# Sequential changes to a minibinder against a DUF302 domain-containing protein

The target is a DUF302 domain-containing protein from a Pseudomonadota bacterium.

Target sequence: MALCVANGASAQTVHGTLRDVTNLEIAVEPLDSDARACGQRMTDLTEAVKKGAEKAGFALDGYDYALYLRISSLPRQTDCFSSIDIEVRYVGNLPLPAYPNGNRVRAVLWSNGTIIISPRNQHGREVAAVVTLLVKGMVEDWIHDNSRQSAG

Starting binder sequence, 78 residues: MERVYPRDRLVEYDEGGVLRLSPLVVVQGDDPDEVAIYALDDDDDLTELAVLDAEDAIRLGMFDPEDEPVDLAGYRIR

Modelled complex:
Amino acid sequence: MALCVANGASAQTVHGTLRDVTNLEIAVEPLDSDARACGQRMTDLTEAVKKGAEKAGFALDGYDYALYLRISSLPRQTDCFSSIDIEVRYVGNLPLPAYPNGNRVRAVLWSNGTIIISPRNQHGREVAAVVTLLVKGMVEDWIHDNSRQSAG
Amino acid sequence: MERVYPRDRLVEYDEGGVLRLSPLVVVQGDDPDEVAIYALDDDDDLTELAVLDAEDAIRLGMFDPEDEPVDLAGYRIR
Repeated sequence: MALCVANGASAQTVHGTLRDVTNLEIAVEPLDSDARACGQRMTDLTEAVKKGAEKAGFALDGYDYALYLRISSLPRQTDCFSSIDIEVRYVGNLPLPAYPNGNRVRAVLWSNGTIIISPRNQHGREVAAVVTLLVKGMVEDWIHDNSRQSAG
Repeated sequence: MERVYPRDRLVEYDEGGVLRLSPLVVVQGDDPDEVAIYALDDDDDLTELAVLDAEDAIRLGMFDPEDEPVDLAGYRIR
């Protein structure tokens, strides 16, 4: 029972969980009526996610990894609130103690998100812009995880 | 009797046509059914962005009522 917490440590080892990920299925959770009332469109969000991944060089035809977007929204008379959650997920077979030959699992390899509060009539555009920035953040972390430092 | 729930969560909000990014701070007063949503600026001043039903704020992941709140005394409200 040794607790060893590196408080404030600048761990050289960022997680490396995106190492060797070369393909991503794009998965945008269907929008509900609240999100649509806030001006959000499936096509705009899907395009924002796809463009970011394609620009970074990901192939979009794989099945083991997904770039997943979920949005929850609250429309008000003059403003909207949205919660954006974005993840890179692995879906595949992993050996587990109860299933040593593997079991189909879903693991989160990377995640980020934010809350957006803005005027109702421009909220959809601003959410799409923030999604674009979040994907760029994923790409930056992916580049870091795949840098020439092969800490192995 | 105000309970402050600073979170490791950020908020983007529109100010004059420009999105700003600040730490999110949630304050719950005597009415447990309401919370005030603040942005924390660089000077540790709180700028109120909205008042929401607590249930809505929880659903959006703005705070967890099971977290330990802190004292408001360290903040200035604008």

All structures and outcomes below are computed with a structure prediction model, and no experiment has confirmed any of them.

## 1. L10->M + V11->P + E12->D + L24->R

The L10->M + V11->P + E12->D + L24->R variant of the binder is predicted to lose a great deal of affinity, so the starting design remains the parent. Three of the changes fall side by side on the binder's second strand, which pairs with the target. In the parent, L10 and E12 form backbone hydrogen bonds with the target's I115, and E12 forms another with I117. L10 also bonds through its backbone to T114, V11 lies against I115 and I117, and E12 rests on I116 and V130. L24, on the third strand, only grazes I115. The variant cannot be placed on the target with any confidence, so its new contacts cannot be read. Proline is often awkward inside a strand, which may matter at position 11, but the four changes arrive together and none can be singled out.

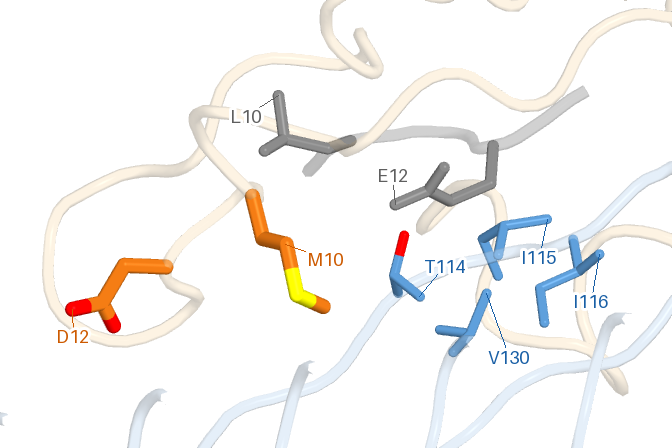
Close-up of L10->M and E12->D, with the variant laid onto the earlier design's pose: old side chains gray, new ones orange, and the target's T114, I115, I116 and V130 blue. Throughout, dashed lines are the polar contacts of just the one model drawn; some don't hold up in repeat predictions, and the text doesn't count them.

## 2. V11->T

Were the binder to take on V11->T, the predicted result would be a loss of binding, and the parent is unchanged. Binder residue V11 sits mid-strand, with its side chain against the target's I115 and I117. Threonine is close to valine in size but carries a hydroxyl group. In the model it makes only slight contact with I115, I117 and neighboring T114. The likely reason is polarity: a hydroxyl is a poorer partner than a methyl group for two isoleucines.

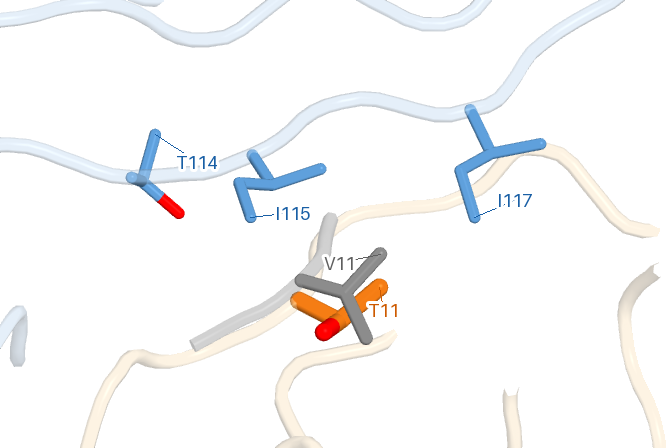
Close-up of V11->T, with the target's T114, I115 and I117.

## 3. V11->I

With V11->I in place, predicted binding rises, and this variant becomes the new parent. The side chain at position 11 still lies against the target's I115 and I117, as valine's did. Elsewhere, the binder's I37 now reaches the target's F81, while L49 gives up its contact with I117. Isoleucine is slightly larger than valine and just as nonpolar, so it probably offers these target isoleucines more greasy surface. Since the partners at position 11 are the same as before, the contacts alone do not prove this.

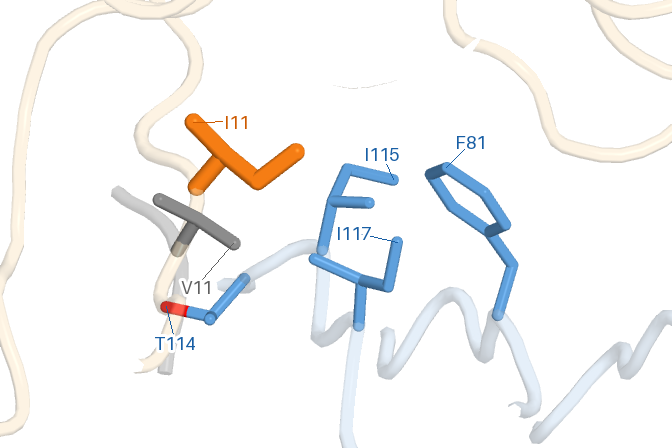
Close-up of V11->I, with the target's F81, T114, I115 and I117.

## 4. L52->W

On balance, the L52->W mutant looks like a large step backward in predicted binding, and the parent stays as it was. L52 lies on the binder's fifth strand, where it nestles against the target's L74, R76 and F81. Tryptophan is also hydrophobic, but it is much bulkier. The model finds no reliable placement for this variant, so the fate of those three contacts is unknown. One plausible inference is that the space filled by leucine does not readily admit the larger ring system.

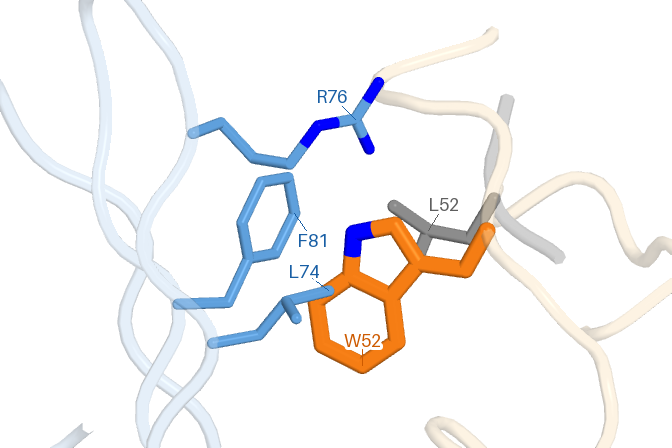
Close-up of L52->W, with the target's L74, R76 and F81.

## 5. D53->P

The D53->P variant of the binder is predicted to keep its affinity, to within the resolution of the comparison, and the parent is retained. D53 is next to L52 on the fifth strand, yet it has no lasting contact with the target, and neither does the proline that replaces it. The change removes a negative charge and stiffens the backbone, but with no target partner at this position there is probably little for it to disturb.

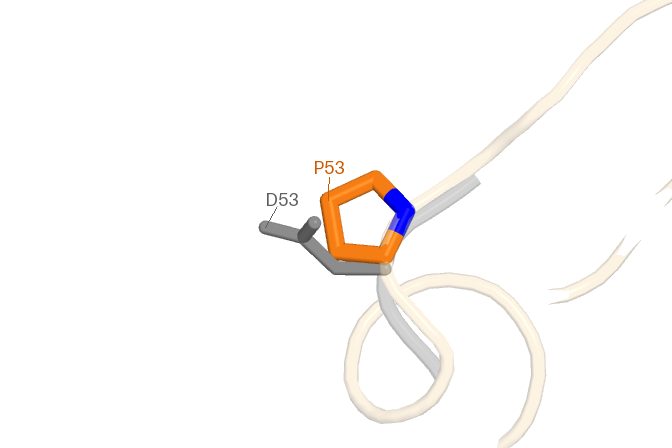
Close-up of D53->P; no target residue is close enough to be drawn.

## 6. R9->Q

Were the binder to take on R9->Q, the predicted result would be a loss of binding, so the parent does not change. R9 sits in the loop just before the second strand. In the parent it forms a salt bridge with the target's D85, hydrogen bonds to S83 and to the backbone of I84, and lies against I115. Glutamine keeps only a faint contact with I115. It is polar but uncharged, so it cannot replace the salt bridge, and the model shows neither hydrogen bond surviving. Losing a positive charge opposite D85 is the likeliest reason for the decline.

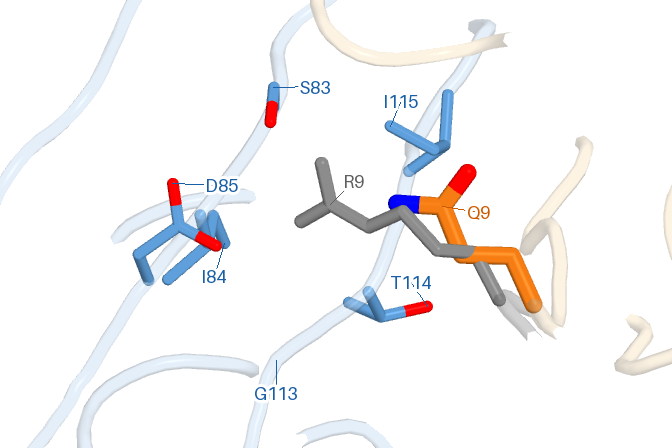
Close-up of R9->Q, with the target's S83, I84, D85, G113, T114 and I115.

## 7. L10->S + E12->H + L21->E + E55->A

With L10->S + E12->H + L21->E + E55->A in place, predicted binding rises, and the combination becomes the new parent. On the second strand, L10 gives up its contact with the target's A9. Its replacement, S10, keeps the backbone pairing with I115 and adds hydrogen bonds to T114 from both its backbone and its side chain. H12 keeps the backbone bonds that E12 made with I115 and I117, gains a hydrogen bond to T114, and rests against T114, I116 and V130. On the third strand, L21 had only grazed T114, and E21 does not touch the target. Position 55, on the first helix, has no steady contact before or after. The new polar contacts with T114 offer a reasonable explanation, though the four changes are not separated.

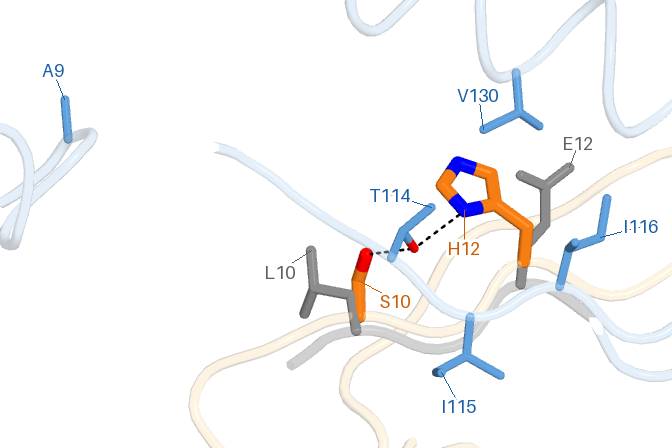
Close-up of L10->S and E12->H, with the target's A9, T114, I115, I116 and V130.

## 8. D14->E + I37->M + D56->F + L60->W

On balance, the D14->E + I37->M + D56->F + L60->W mutant looks like a large step backward in predicted binding, and the parent stands. D14, at the far end of the second strand, has a backbone pairing with the target's I117, a hydrogen bond to Q122, and contacts with S118 and P119. It also places its negative charge near that of E126. E14 keeps only the contact with P119 and the unfavorable closeness to E126. M37 still meets F81, and F56 still meets L74. On the first helix, W60 holds L60's side-chain contacts and adds S82, but its backbone hydrogen bond to S83 disappears. Nearby, L52 loses L74 and R76, M62 loses F81, and L49 gains I117. The lost contacts fit the decline, but it cannot be divided among the four changes.

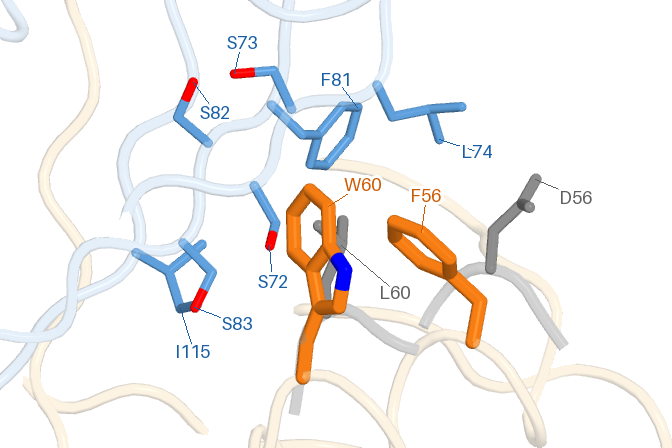
Close-up of D56->F and L60->W, with the target's S72, S73, L74, F81, S82, S83 and I115.

## 9. D14->L

The D14->L variant of the binder is predicted to gain affinity and becomes the new parent. The change has a visible price: the backbone pairing with the target's I117, the hydrogen bond to Q122 and the contact with S118 all go, and the binder's L19 no longer touches E126. In return, L14 lies against P119 and E126. The best inference is that removing a negative charge from beside the target's E126 relieves a repulsion, while leucine supplies nonpolar surface for P119.

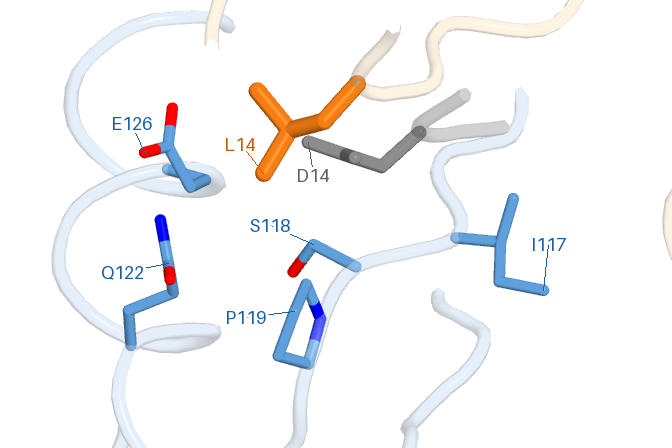
Close-up of D14->L, with the target's I117, S118, P119, Q122 and E126.

## 10. M1->G

Were the binder to take on M1->G, the predicted result would be no appreciable change in binding, and the parent is kept. The first residue lies in a loop at the chain's start and has no steady contact with the target as methionine or glycine. V51, on the fifth strand, gains a backbone hydrogen bond to the target's R76, but this does not translate into a predicted benefit.

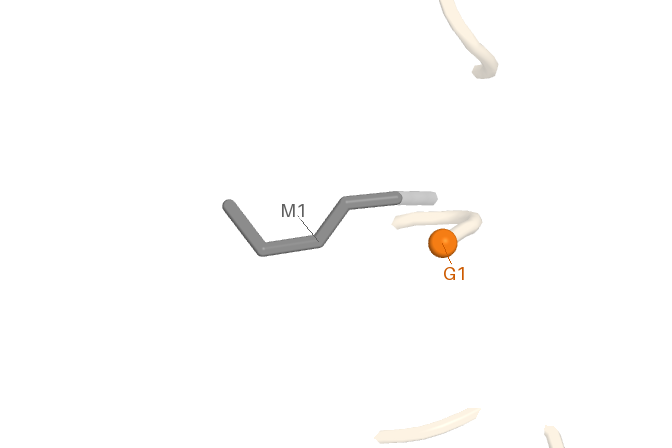
Close-up of M1->G; no target residue is close enough to be drawn.

## 11. L49->E

With L49->E in place, predicted binding falls sharply, and the parent is unchanged. L49, on the fifth strand, only brushes the target's I117, and E49 does the same. The larger differences are on the second strand: S10 loses its side-chain hydrogen bond to T114, H12 loses its backbone pairing with I117, and I11 shifts its contact from I115 to I117. A charged side chain is a poor neighbor for the nonpolar I117, which may be what unsettles the strand, although the direct contact at position 49 is slight in both cases.

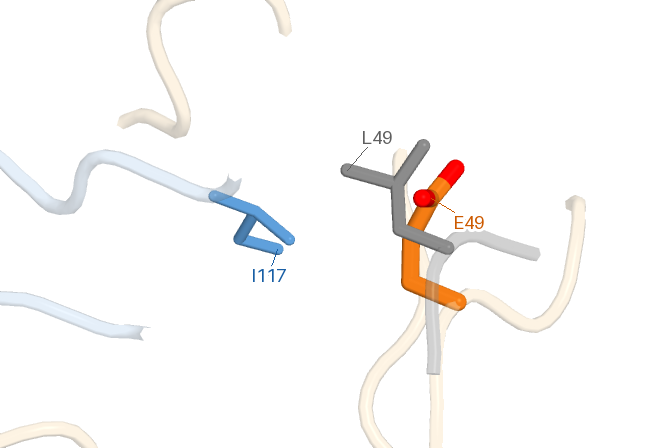
Close-up of L49->E, with the target's I117.

## 12. E2->P

On balance, the E2->P mutant looks like a wash in predicted binding, and the parent remains. E2 is in the opening loop, away from the target, and P2 makes no steady contact either. The binder's R59, on the first helix, loses a hydrogen bond to the backbone of the target's S73. Since the outcome barely moves, that bond probably contributes little.

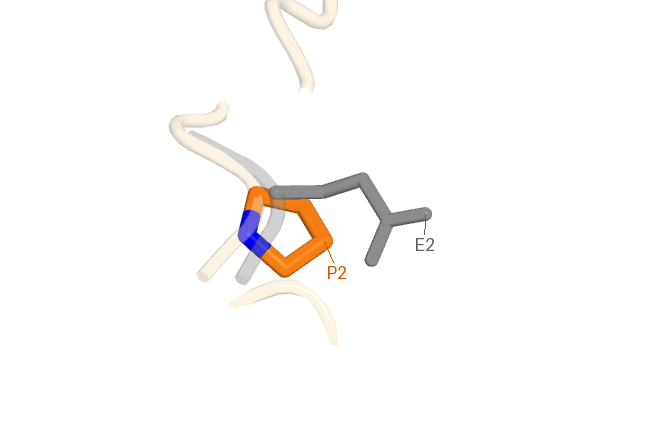
Close-up of E2->P; no target residue is close enough to be drawn.

## 13. D53->P

The D53->P variant, now built on a parent carrying the later changes, is again predicted to keep its affinity, and the parent is retained. Position 53 still has no steady target contact with either residue. As with E2->P, R59 loses its hydrogen bond to the backbone of the target's S73 without a noticeable penalty. The position appears tolerant in both backgrounds.

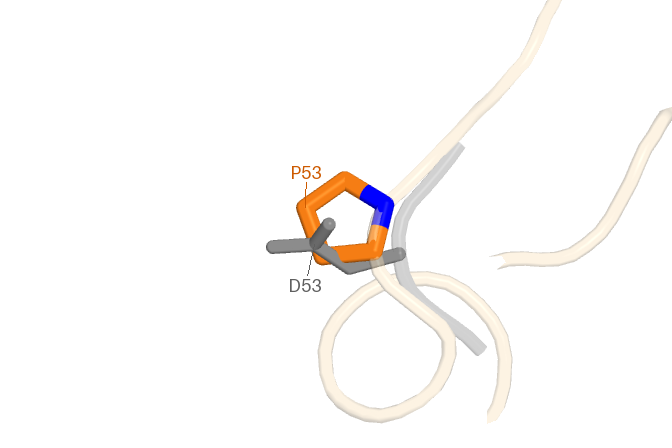
Close-up of D53->P; no target residue is close enough to be drawn.

## 14. R9->I + L52->W + E68->K + Y75->F

Were the binder to take on R9->I + L52->W + E68->K + Y75->F, the predicted result would be a large loss of binding, so the parent stays. I9 gives up the salt bridge with the target's D85 and the hydrogen bonds to S83 and the backbone of I84, leaving slight contact with G113 and I115. W52 does keep leucine's partners, L74, R76 and F81. Positions 68 and 75, both in loops, touch nothing on the target. Elsewhere, I37 loses F81, L60 loses S73, and R59 loses its bond to S73. An uncharged side chain opposite D85 is a likely contributor, but the combination does not isolate it.

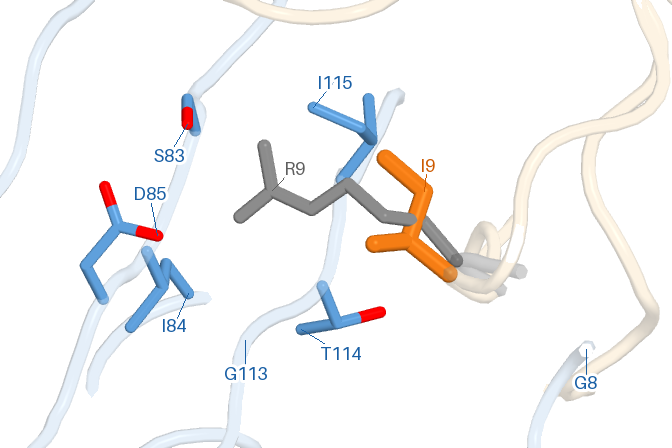
Close-up of R9->I, with the target's G8, S83, I84, D85, G113, T114 and I115.

## 15. P6->Y + S10->P + H12->A + L14->S

With P6->Y + S10->P + H12->A + L14->S in place, predicted binding falls, and the parent holds. P10 retains the backbone bonds to the target's T114 and I115 but loses serine's side-chain bond to T114. A12 keeps the backbone pairing with I115 and I117 and the contact with I116, but not the hydrogen bond to T114 or the contact with V130. S14 merely grazes I117, leaving P119 and E126. Position 6, on the first strand, has no steady contact either way. R9 gains contacts with T114 and I115, and L60 gains F81. Smaller side chains at 12 and 14 probably cover less of the target, though the shares are unknown.

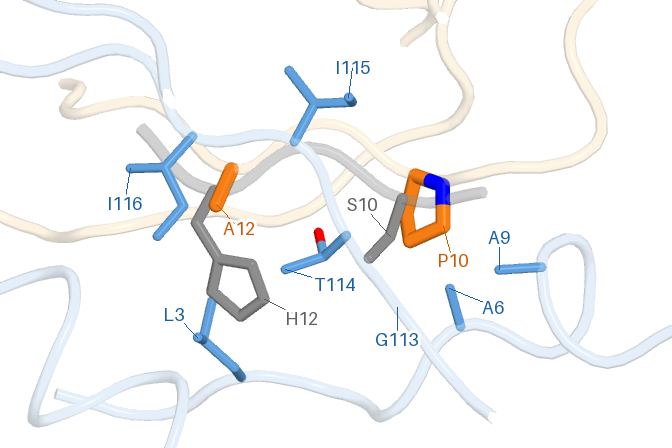
Close-up of S10->P and H12->A, with the target's L3, A6, A9, G113, T114, I115 and I116.

## 16. G74->I

On balance, the G74->I mutant looks like a wash in predicted binding, and the parent stays in place. G74 lies in a loop near the binder's end. Neither glycine nor the much larger, nonpolar isoleucine makes a steady contact with the target, which probably explains the indifference.

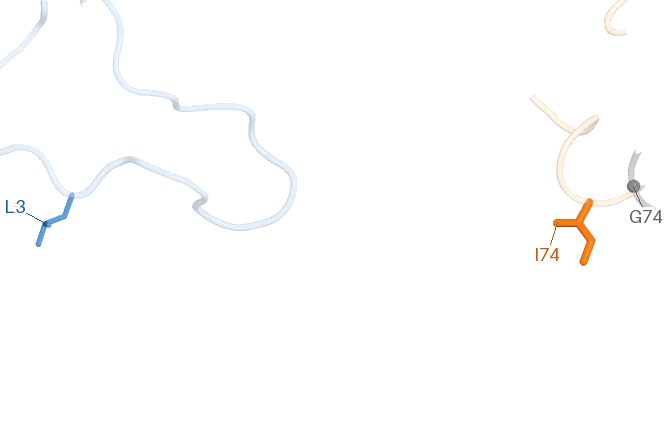
Close-up of G74->I, with the target's L3.

## The resulting design and what the target favors

The best design carries V11->I, L10->S, E12->H, L21->E, E55->A and D14->L. It is predicted to bind far better than the starting design, with a confidently modelled interface.

Final binder sequence: MERVYPRDRSIHYLEGGVLRESPLVVVQGDDPDEVAIYALDDDDDLTELAVLDAADAIRLGMFDPEDEPVDLAGYRIR

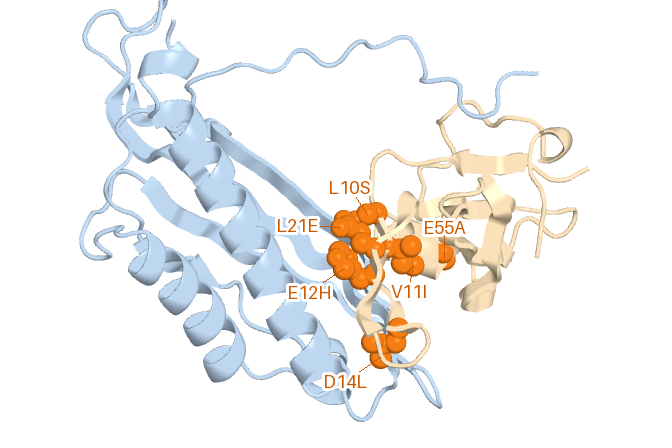
The whole final complex, with the target pale blue, the binder pale orange, and the side chains that differ from the start shown as orange spheres.

The predictions favor a binder whose second strand pairs with the target's T114 to I117 segment. Position 11 wants a nonpolar, branched side chain: isoleucine does better than valine, and threonine does worse. Serine at 10 and histidine at 12 suit the surroundings of T114, although their benefit was only seen in combination. At 14, leucine beats aspartate, which argues against a negative charge near the target's E126.

Position 9 calls for arginine, facing D85; glutamine alone is predicted to weaken binding. On the fifth strand, leucine is favored at 52 over bulky tryptophan, and at 49 over charged glutamate. L60, D56, I37, A50 and M62 complete the modelled contact with the target's L74, F81 and their neighbors, but no change isolates their worth. Positions 1, 2, 53 and 74 lie off the interface and tolerate the substitutions tried, so they offer freedom rather than predicted gains in binding.